# Nanobody mutations against a bacterial glutathione S-transferase

The target was a bacterial glutathione S-transferase: MSKIYHIIKAQDWKEAQKVGTYAPESLKNEGFIHFSKADQILGVANSFYKNQNDLLILRVDPDKLKAELKIEPPLEAPMSGVLFPHLYGELNLDAVEGSVNFTMNEDGLFELPADLIG

The starting nanobody, numbered sequentially, was: EVQLVESGGGLVQPGRSLTLSCAASGFTVSDNAMGWYRQAPGKQRELVAAIWYLSLNYADSVKGRFTISRDNAKNSIYLQMNSLRPEDTALYYCAAYDFPISEFYWGQGTQVTVSS

The predicted pose of the binder on its target:
Amino acid sequence: MSKIYHIIKAQDWKEAQKVGTYAPESLKNEGFIHFSKADQILGVANSFYKNQNDLLILRVDPDKLKAELKIEPPLEAPMSGVLFPHLYGELNLDAVEGSVNFTMNEDGLFELPADLIG
Amino acid sequence: EVQLVESGGGLVQPGRSLTLSCAASGFTVSDNAMGWYRQAPGKQRELVAAIWYLSLNYADSVKGRFTISRDNAKNSIYLQMNSLRPEDTALYYCAAYDFPISEFYWGQGTQVTVSS
């Protein structure tokens, strides 16, 4: 099954590793954790994460997730034609295969790290 | 000001092909979700195909027959429609969705009629 990805602040990832699970505010406020397919990462980054620093991308194996994963449209735009992976529960960290640094280029746009998708 | 202008519609026989085009101005197709939607008489508007960066989505009824594509240099999207059927008859709209401000932009539509 194809890997899914999550953009996270480095400090939030560090905290999740100490606690042993990842439960961002979206889980409380929206009921799920936002994920991206490989071909959606740049769209998400450039739409929602511009001018943010100290970001990582987590690569996650969906087959190892404990909570339910749904591929569905964003809540605010059900007719957008875009479907995202949403995880309805905490992210169990043994499903995370790795993390890579994620930065903007000179033009202020994100580019996929070379070691993220092989 | 944002404009989306569709073209390429027409009357065609079943089994034939058409290509729809949508030229955008005031809006960059490479940065935003773009899609083709259609509305047949007496029916609700439905998604046909969408593209966002490299992500594609097709309605089940058109999978394998229709292909959406994008030309960033011409700031345009296209819908290649193969193996057309009478049930594909509809007014086809180009649309864009701007995620940061949660806003849709719609073209005026181009008619596709598939009939013997």

All structures and binding effects described here, however plausible, were computed rather than measured.

## Variant 1: Leu54→Gly

In the binder's CDR2, Leu54 rested against target Asp39. With glycine in its place, predicted affinity fell sharply, and the starting design remained the baseline. No reliable binding pose emerged. Glycine removes the side chain and frees the backbone, which may have left the loop too loosely anchored in this design.

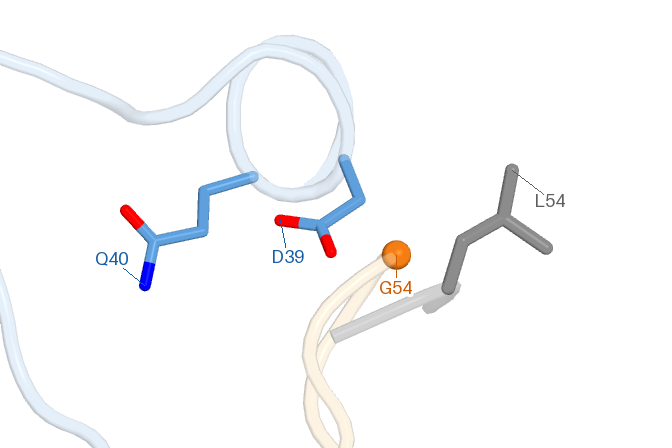
Leu54→Gly overlaid on the earlier pose near target Asp39 and Gln40, with the old side chain gray, the new residue orange and target residues blue. In every panel, a dashed line is a polar contact in that particular model; some don't hold up in repeat predictions, and the text doesn't count them.

## Variant 2: Phe104→Leu

Phe104 in CDR3 lay against target Met79 and Ser80. Leucine improved the modelled interface, and this variant became the baseline. Leu104 touched only Met79, but binder Tyr37 gained a hydrogen bond to the target's Gly81 backbone, while binder Phe99 and Trp106 reached Ser80 and Met79, respectively. The smaller hydrophobic side chain probably let this target loop settle closer.

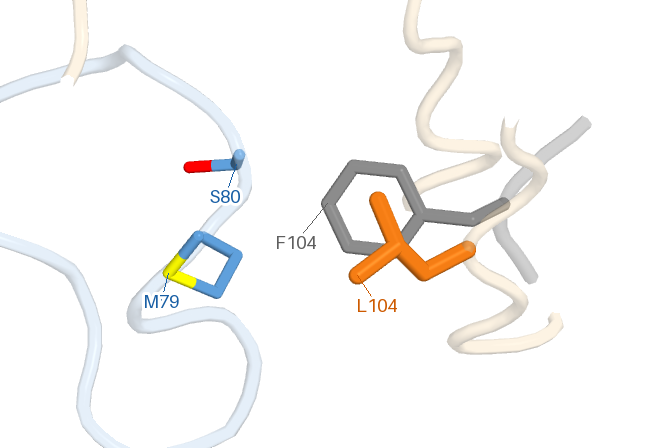
Phe104→Leu beside target Met79 and Ser80.

## Variant 3: Leu54→Gly

The glycine mutation was repeated with Leu104 present and binder Leu54 still touching target Asp39. The predicted effect was strongly negative, and leucine stayed. The complex could not be modelled with confidence, suggesting that the gain in CDR3 did not offset the loss in CDR2.

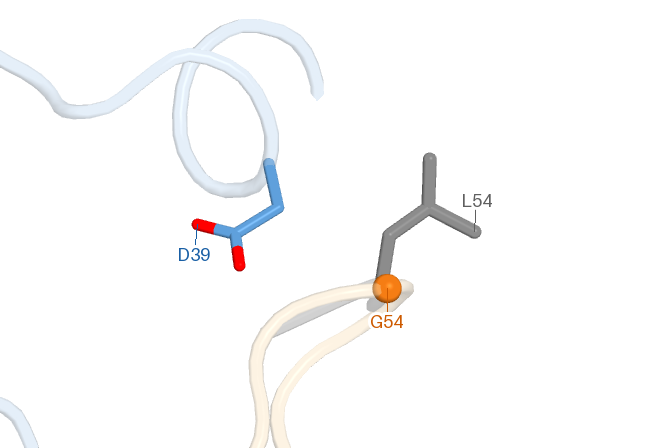
Leu54→Gly superimposed on the earlier pose beside target Asp39.

## Variant 4: Tyr53→Phe

This mutation removed the hydroxyl from CDR2's Tyr53, which contacted target Gly43. Predicted affinity fell, so tyrosine was retained. Phenylalanine touched target Leu42 and Asn46 as well as Gly43, so the contacts did not explain the decline. The hydroxyl may have suited a partly solvated position.

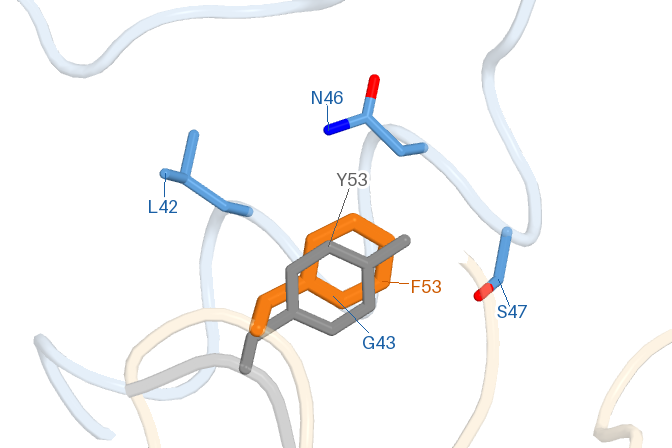
Tyr53→Phe with target Leu42, Gly43, Asn46 and Ser47.

## Variant 5: Phe99→Leu + Pro100→Glu

In CDR3, Phe99 sat among target Phe48, Ser80, Val82 and Phe84, while Pro100 met target Ser47. The modelled interface deteriorated severely when both were replaced, and neither mutation was kept. No dependable pose remained. Losing the aromatic ring, losing proline's rigidity or adding a charge could each have contributed.

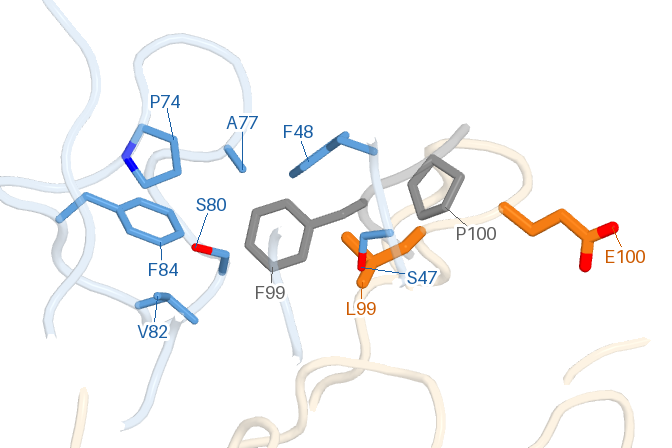
Phe99→Leu + Pro100→Glu overlaid on the earlier pose near target Ser47, Phe48, Val82 and Phe84.

## Variant 6: Asp31→Thr

Asp31 in CDR1 had no persistent contact with the target. Threonine had a positive predicted effect and entered the baseline. It made no lasting contact either, but binder Ser55 gained a hydrogen bond to target Asp39 as binder Leu54 lost its packing there. The benefit was presumably indirect, through altered charge or a shift of the neighboring loop.

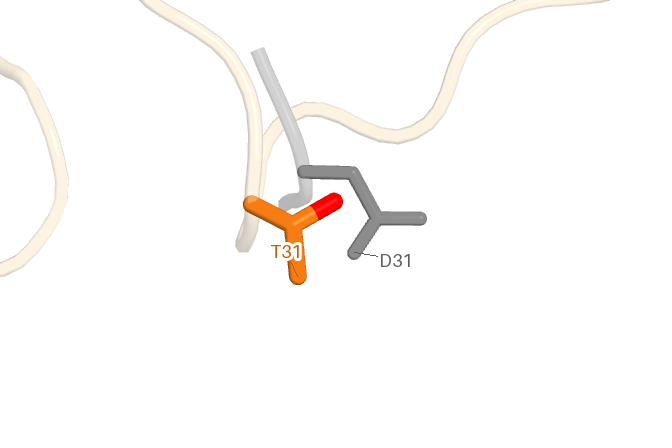
Asp31→Thr, with no target residue near enough to be drawn.

## Variant 7: Phe99→Tyr

A hydroxyl was added to binder Phe99, the ring surrounded by target Phe48, Ser80, Val82 and Phe84. Predicted affinity fell steeply, and the baseline stood. The variant had no trustworthy pose. This largely nonpolar site probably offered the hydroxyl too little room, or no hydrogen bond to repay its removal from water.

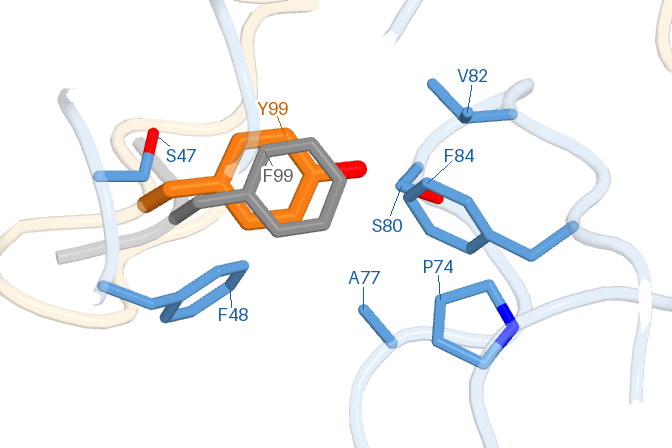
Phe99→Tyr placed on the earlier pose among target Phe48, Ser80, Val82 and Phe84.

## Variant 8: Phe99→Leu + Pro100→Ser

Leucine again replaced binder Phe99 at the target's hydrophobic patch, now with serine replacing the proline beside target Ser47. The predicted effect was strongly negative, and the pair was discarded. No convincing pose was found even without glutamate, pointing to loss of the aromatic ring, the proline or both as the likely cause.

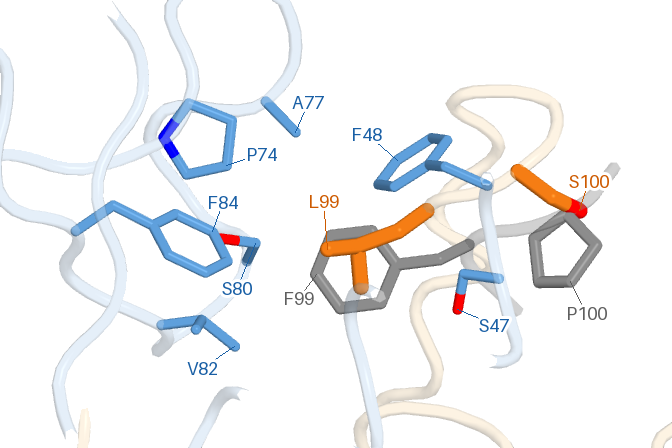
Phe99→Leu + Pro100→Ser near target Ser47, Phe48, Val82 and Phe84.

## Variant 9: Leu56→Ile

Leu56 in CDR2 only grazed target Asp39. With its isomer isoleucine, the modelled interface deteriorated, and leucine was kept. Ile56 made no consistent target contact. So marginal a loss hardly explained the result, although branching nearer the backbone might have disturbed the local conformation.

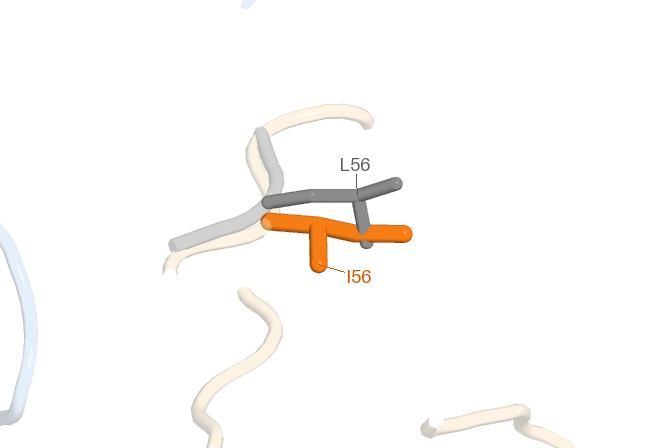
Leu56→Ile, with no target residue within drawing distance.

## Variant 10: Tyr53→Phe + Glu103→Lys

Binder Tyr53 now lay against target Leu42 and Gly43, whereas Glu103 in CDR3 had no regular partner on the target. Predicted affinity fell far below that of the baseline, which was retained. The binding geometry became uncertain. Since Tyr53→Phe alone had cost less in an earlier background, the charge reversal may have added to the penalty.

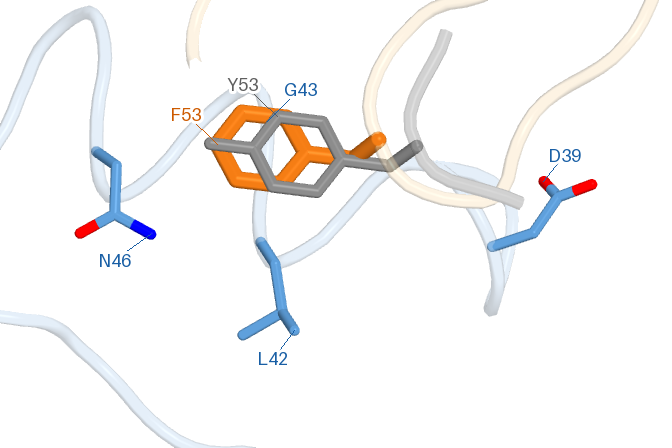
The Tyr53→Phe mutation of this pair, with target Asp39, Leu42, Gly43 and Asn46.

## Variant 11: Ser55→Asp

Ser55 in CDR2 touched target Asp39 and formed a hydrogen bond with it. On mutation to aspartate, predicted affinity rose, giving a new baseline. Asp55 formed a salt bridge with target Lys37 and a hydrogen bond with Gln40, and lay against both Asp39 and Gln40. Binder Leu54 also regained contact with Asp39. The new polar partners apparently outweighed the cost of bringing two acidic residues together.

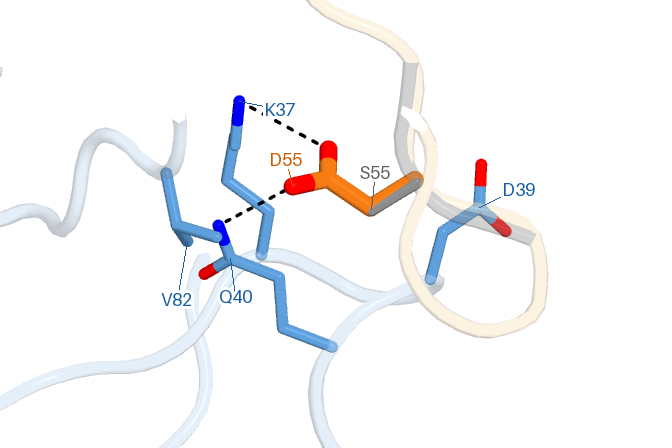
Ser55→Asp with target Lys37, Asp39, Gln40 and Val82.

## Variant 12: Leu54→Gly

Binder Leu54, back against target Asp39 and now next to Asp55, was changed to glycine. The modelled interface deteriorated greatly, leaving the baseline unchanged. No pose could be assigned reliably, so the neighboring salt bridge seemed insufficient to make the leucine dispensable.

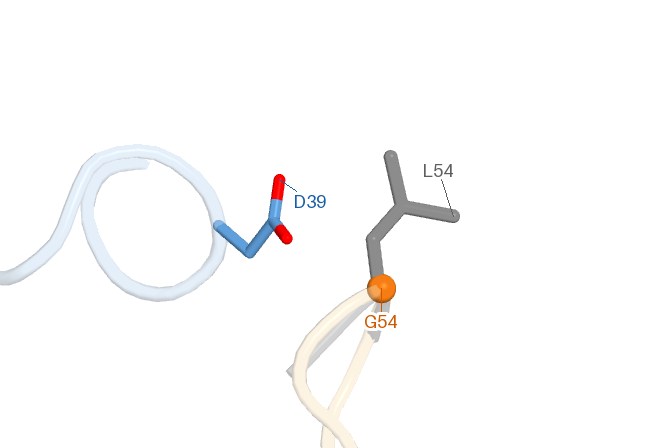
Leu54→Gly laid over the earlier pose near target Asp39.

## Variant 13: Leu104→Trp

Tryptophan replaced CDR3's Leu104, which contacted target Met79. The predicted effect was large and negative, and the mutation was dropped. The variant lacked a well-defined pose. Together with leucine's advantage over phenylalanine, this suggested limited room for aromatic bulk beside the target loop.

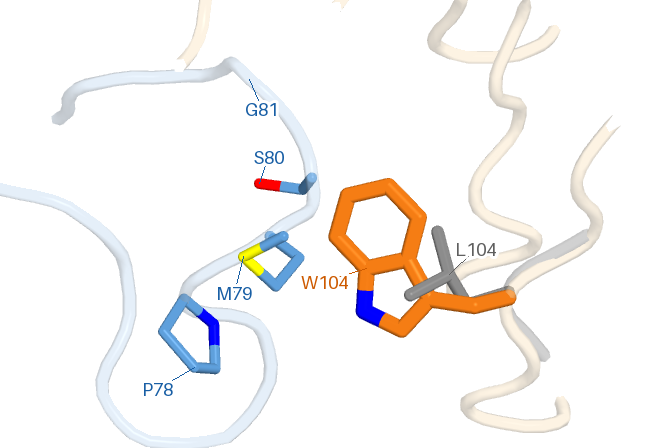
Leu104→Trp overlaid on the earlier pose beside target Pro78, Met79, Ser80 and Gly81.

## Variant 14: Ala33→Val + Leu54→Gly

Ala33 in CDR1 lightly brushed target Ser80 and Val82, while binder Leu54 leaned on target Asp39. The modelled interface improved, and both mutations joined the baseline. Val33 packed against Val82, and Gly54 kept only a glancing contact with Asp39.

Because Leu54→Gly alone had been strongly unfavorable on the same baseline, valine appeared to compensate, perhaps by filling space beside Val82 and anchoring the binder there. Valine was not tested alone, so whether glycine helped or was merely tolerated remained unknown.

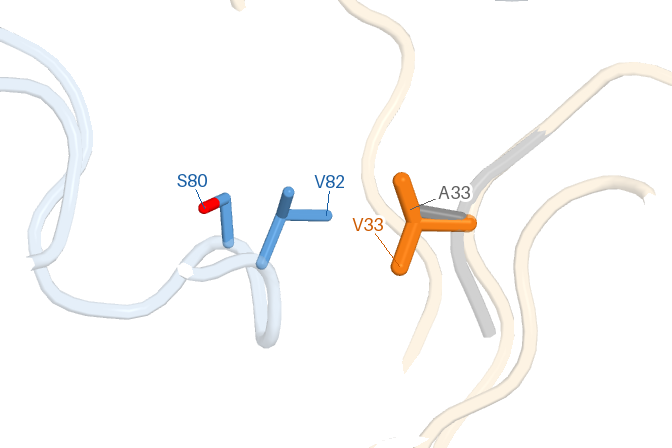
The Ala33→Val mutation of this pair, beside target Ser80 and Val82.

## Variant 15: Asp55→Thr + Tyr97→Leu

Binder Asp55 engaged target Lys37, Asp39 and Gln40, and Tyr97 in CDR3 rested on target Ala77 and Ser80. Replacing both made predicted affinity fall sharply, and neither change was carried forward. No credible pose resulted. Threonine cannot form a salt bridge and leucine lacks tyrosine's flat ring, so either loss could have been responsible.

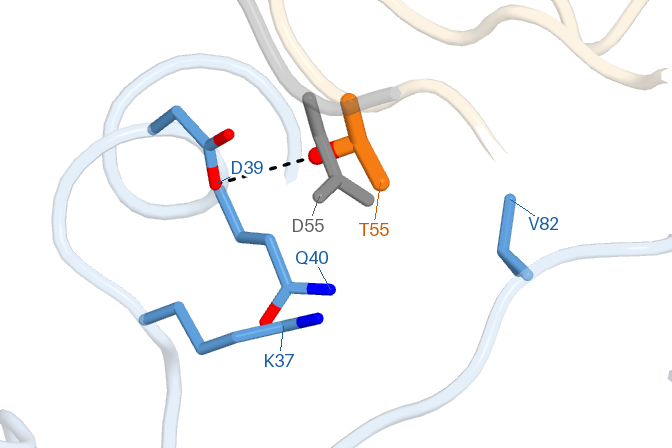
The Asp55→Thr mutation of this pair, with target Lys37, Asp39, Gln40 and Val82.

## Variant 16: Tyr97→Trp

Binder Tyr97, against target Ala77 and Ser80, was enlarged to tryptophan. The predicted effect was strongly negative, and tyrosine stayed. Trp97 kept those contacts and added packing and a backbone hydrogen bond at target Met79, while binder Ser102 bonded to the target's Glu76 backbone. However, binder Tyr37 and Trp106 lost their packing against Met79, and binder Asn57 lost its contact with target Leu83. The larger ring probably gained its contacts at the expense of the wider fit.

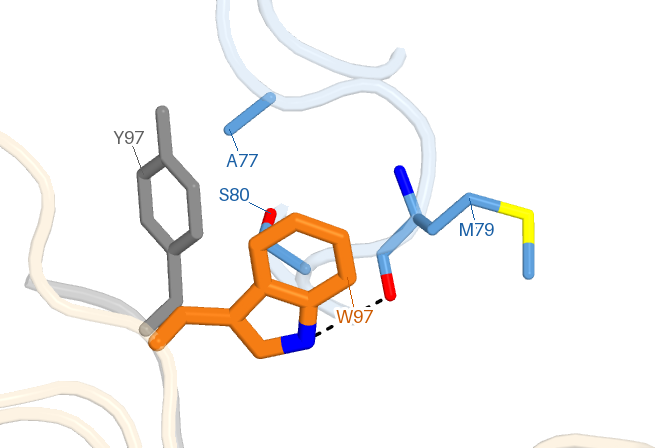
Tyr97→Trp with target Ala77, Met79 and Ser80.

## Variant 17: Tyr53→His

Histidine took the place of binder Tyr53 against Leu42 and Gly43 of the target helix. The modelled interface deteriorated severely, and the baseline held. No secure pose was obtained. The smaller, more polar ring may have covered this nonpolar surface poorly.

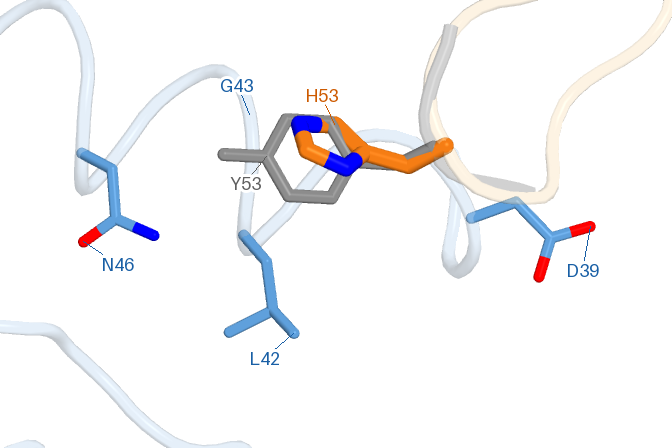
Tyr53→His superimposed on the earlier pose near target Asp39, Leu42, Gly43 and Asn46.

## Variant 18: Leu104→Arg

Binder Leu104, by now only skimming target Met79, was changed to arginine. Predicted affinity fell by a wide margin, so leucine remained. The binder could not be placed with confidence. A long, charged side chain was probably hard to accommodate beside methionine, however light the original contact.

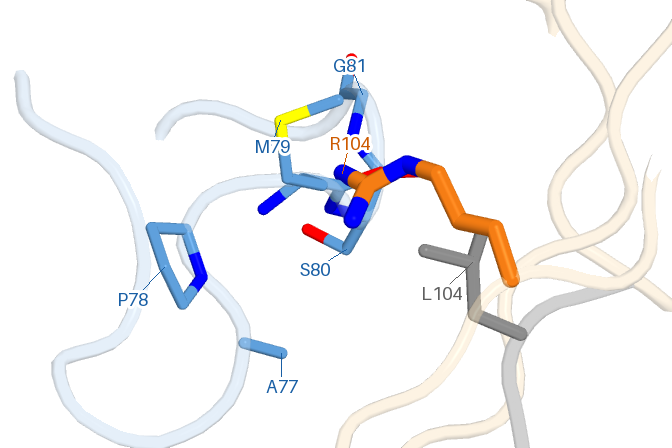
Leu104→Arg overlaid on the earlier pose along target Ala77 to Gly81.

## Variant 19: Asp55→Arg

This mutation reversed the charge of binder Asp55, the partner of target Lys37 and Gln40 and a neighbor of Asp39. Its predicted effect was heavily negative, and aspartate was retained. Modelling gave no reliable complex. Arginine likely replaced the salt bridge with repulsion from Lys37, while also adding bulk.

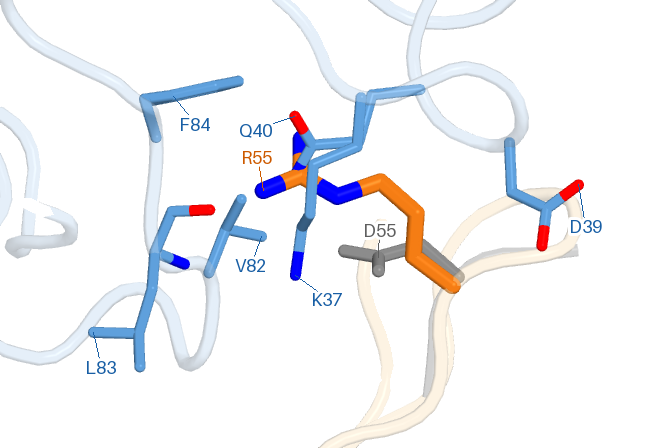
Asp55→Arg placed on the earlier pose near target Lys37, Asp39 and Gln40.

## The best design

Variant 14 was the best overall, with a modelled interface greatly improved over the start. It carried Asp31→Thr + Ala33→Val + Leu54→Gly + Ser55→Asp + Phe104→Leu.

Its sequence was: EVQLVESGGGLVQPGRSLTLSCAASGFTVSTNVMGWYRQAPGKQRELVAAIWYGDLNYADSVKGRFTISRDNAKNSIYLQMNSLRPEDTALYYCAAYDFPISELYWGQGTQVTVSS

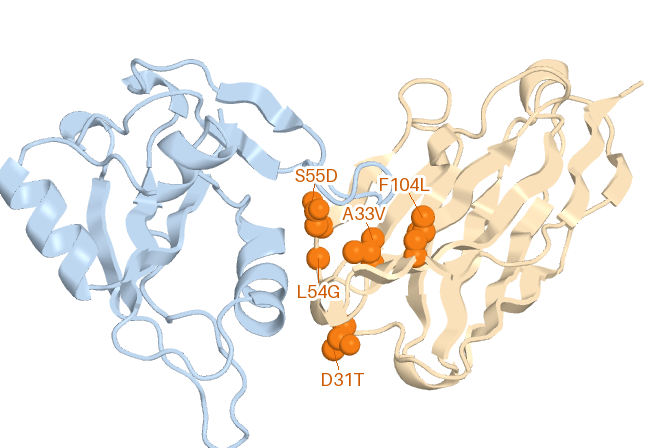
The whole final complex, with the target pale blue, the binder pale orange and side chains that differ from the start as orange spheres.

## What the target wants from a binder

The predictions favored an aromatic core, with binder Trp52 and Phe99 sharing target Val82 and Phe84, and Val33 adding compact hydrophobic packing. On the target helix, tyrosine was preferred at binder position 53 against Leu42 and Gly43, while Pro100 met Ser47. At binder position 55, a short acidic side chain suited target Lys37 and Gln40.

Along the target loop from Ala77 to Leu83, the favored arrangement used binder Tyr37 and Asn57 for hydrogen bonds to the backbone, and Leu47, Ala50, Tyr97 and Trp106 for packing. At the binder's margins, the predictions preferred leucine at 56 and 104 and threonine at 31.

They argued against a hydroxyl on Phe99, replacement of the Phe99 and Pro100 pair, phenylalanine or histidine at 53, arginine at 55, tryptophan at 97, and aromatic bulk or positive charge at 104. Glycine at 54 was acceptable only alongside Val33. Extra contacts at a single residue did not ensure higher predicted affinity, and each mutation had to be judged by the fit of the whole interface.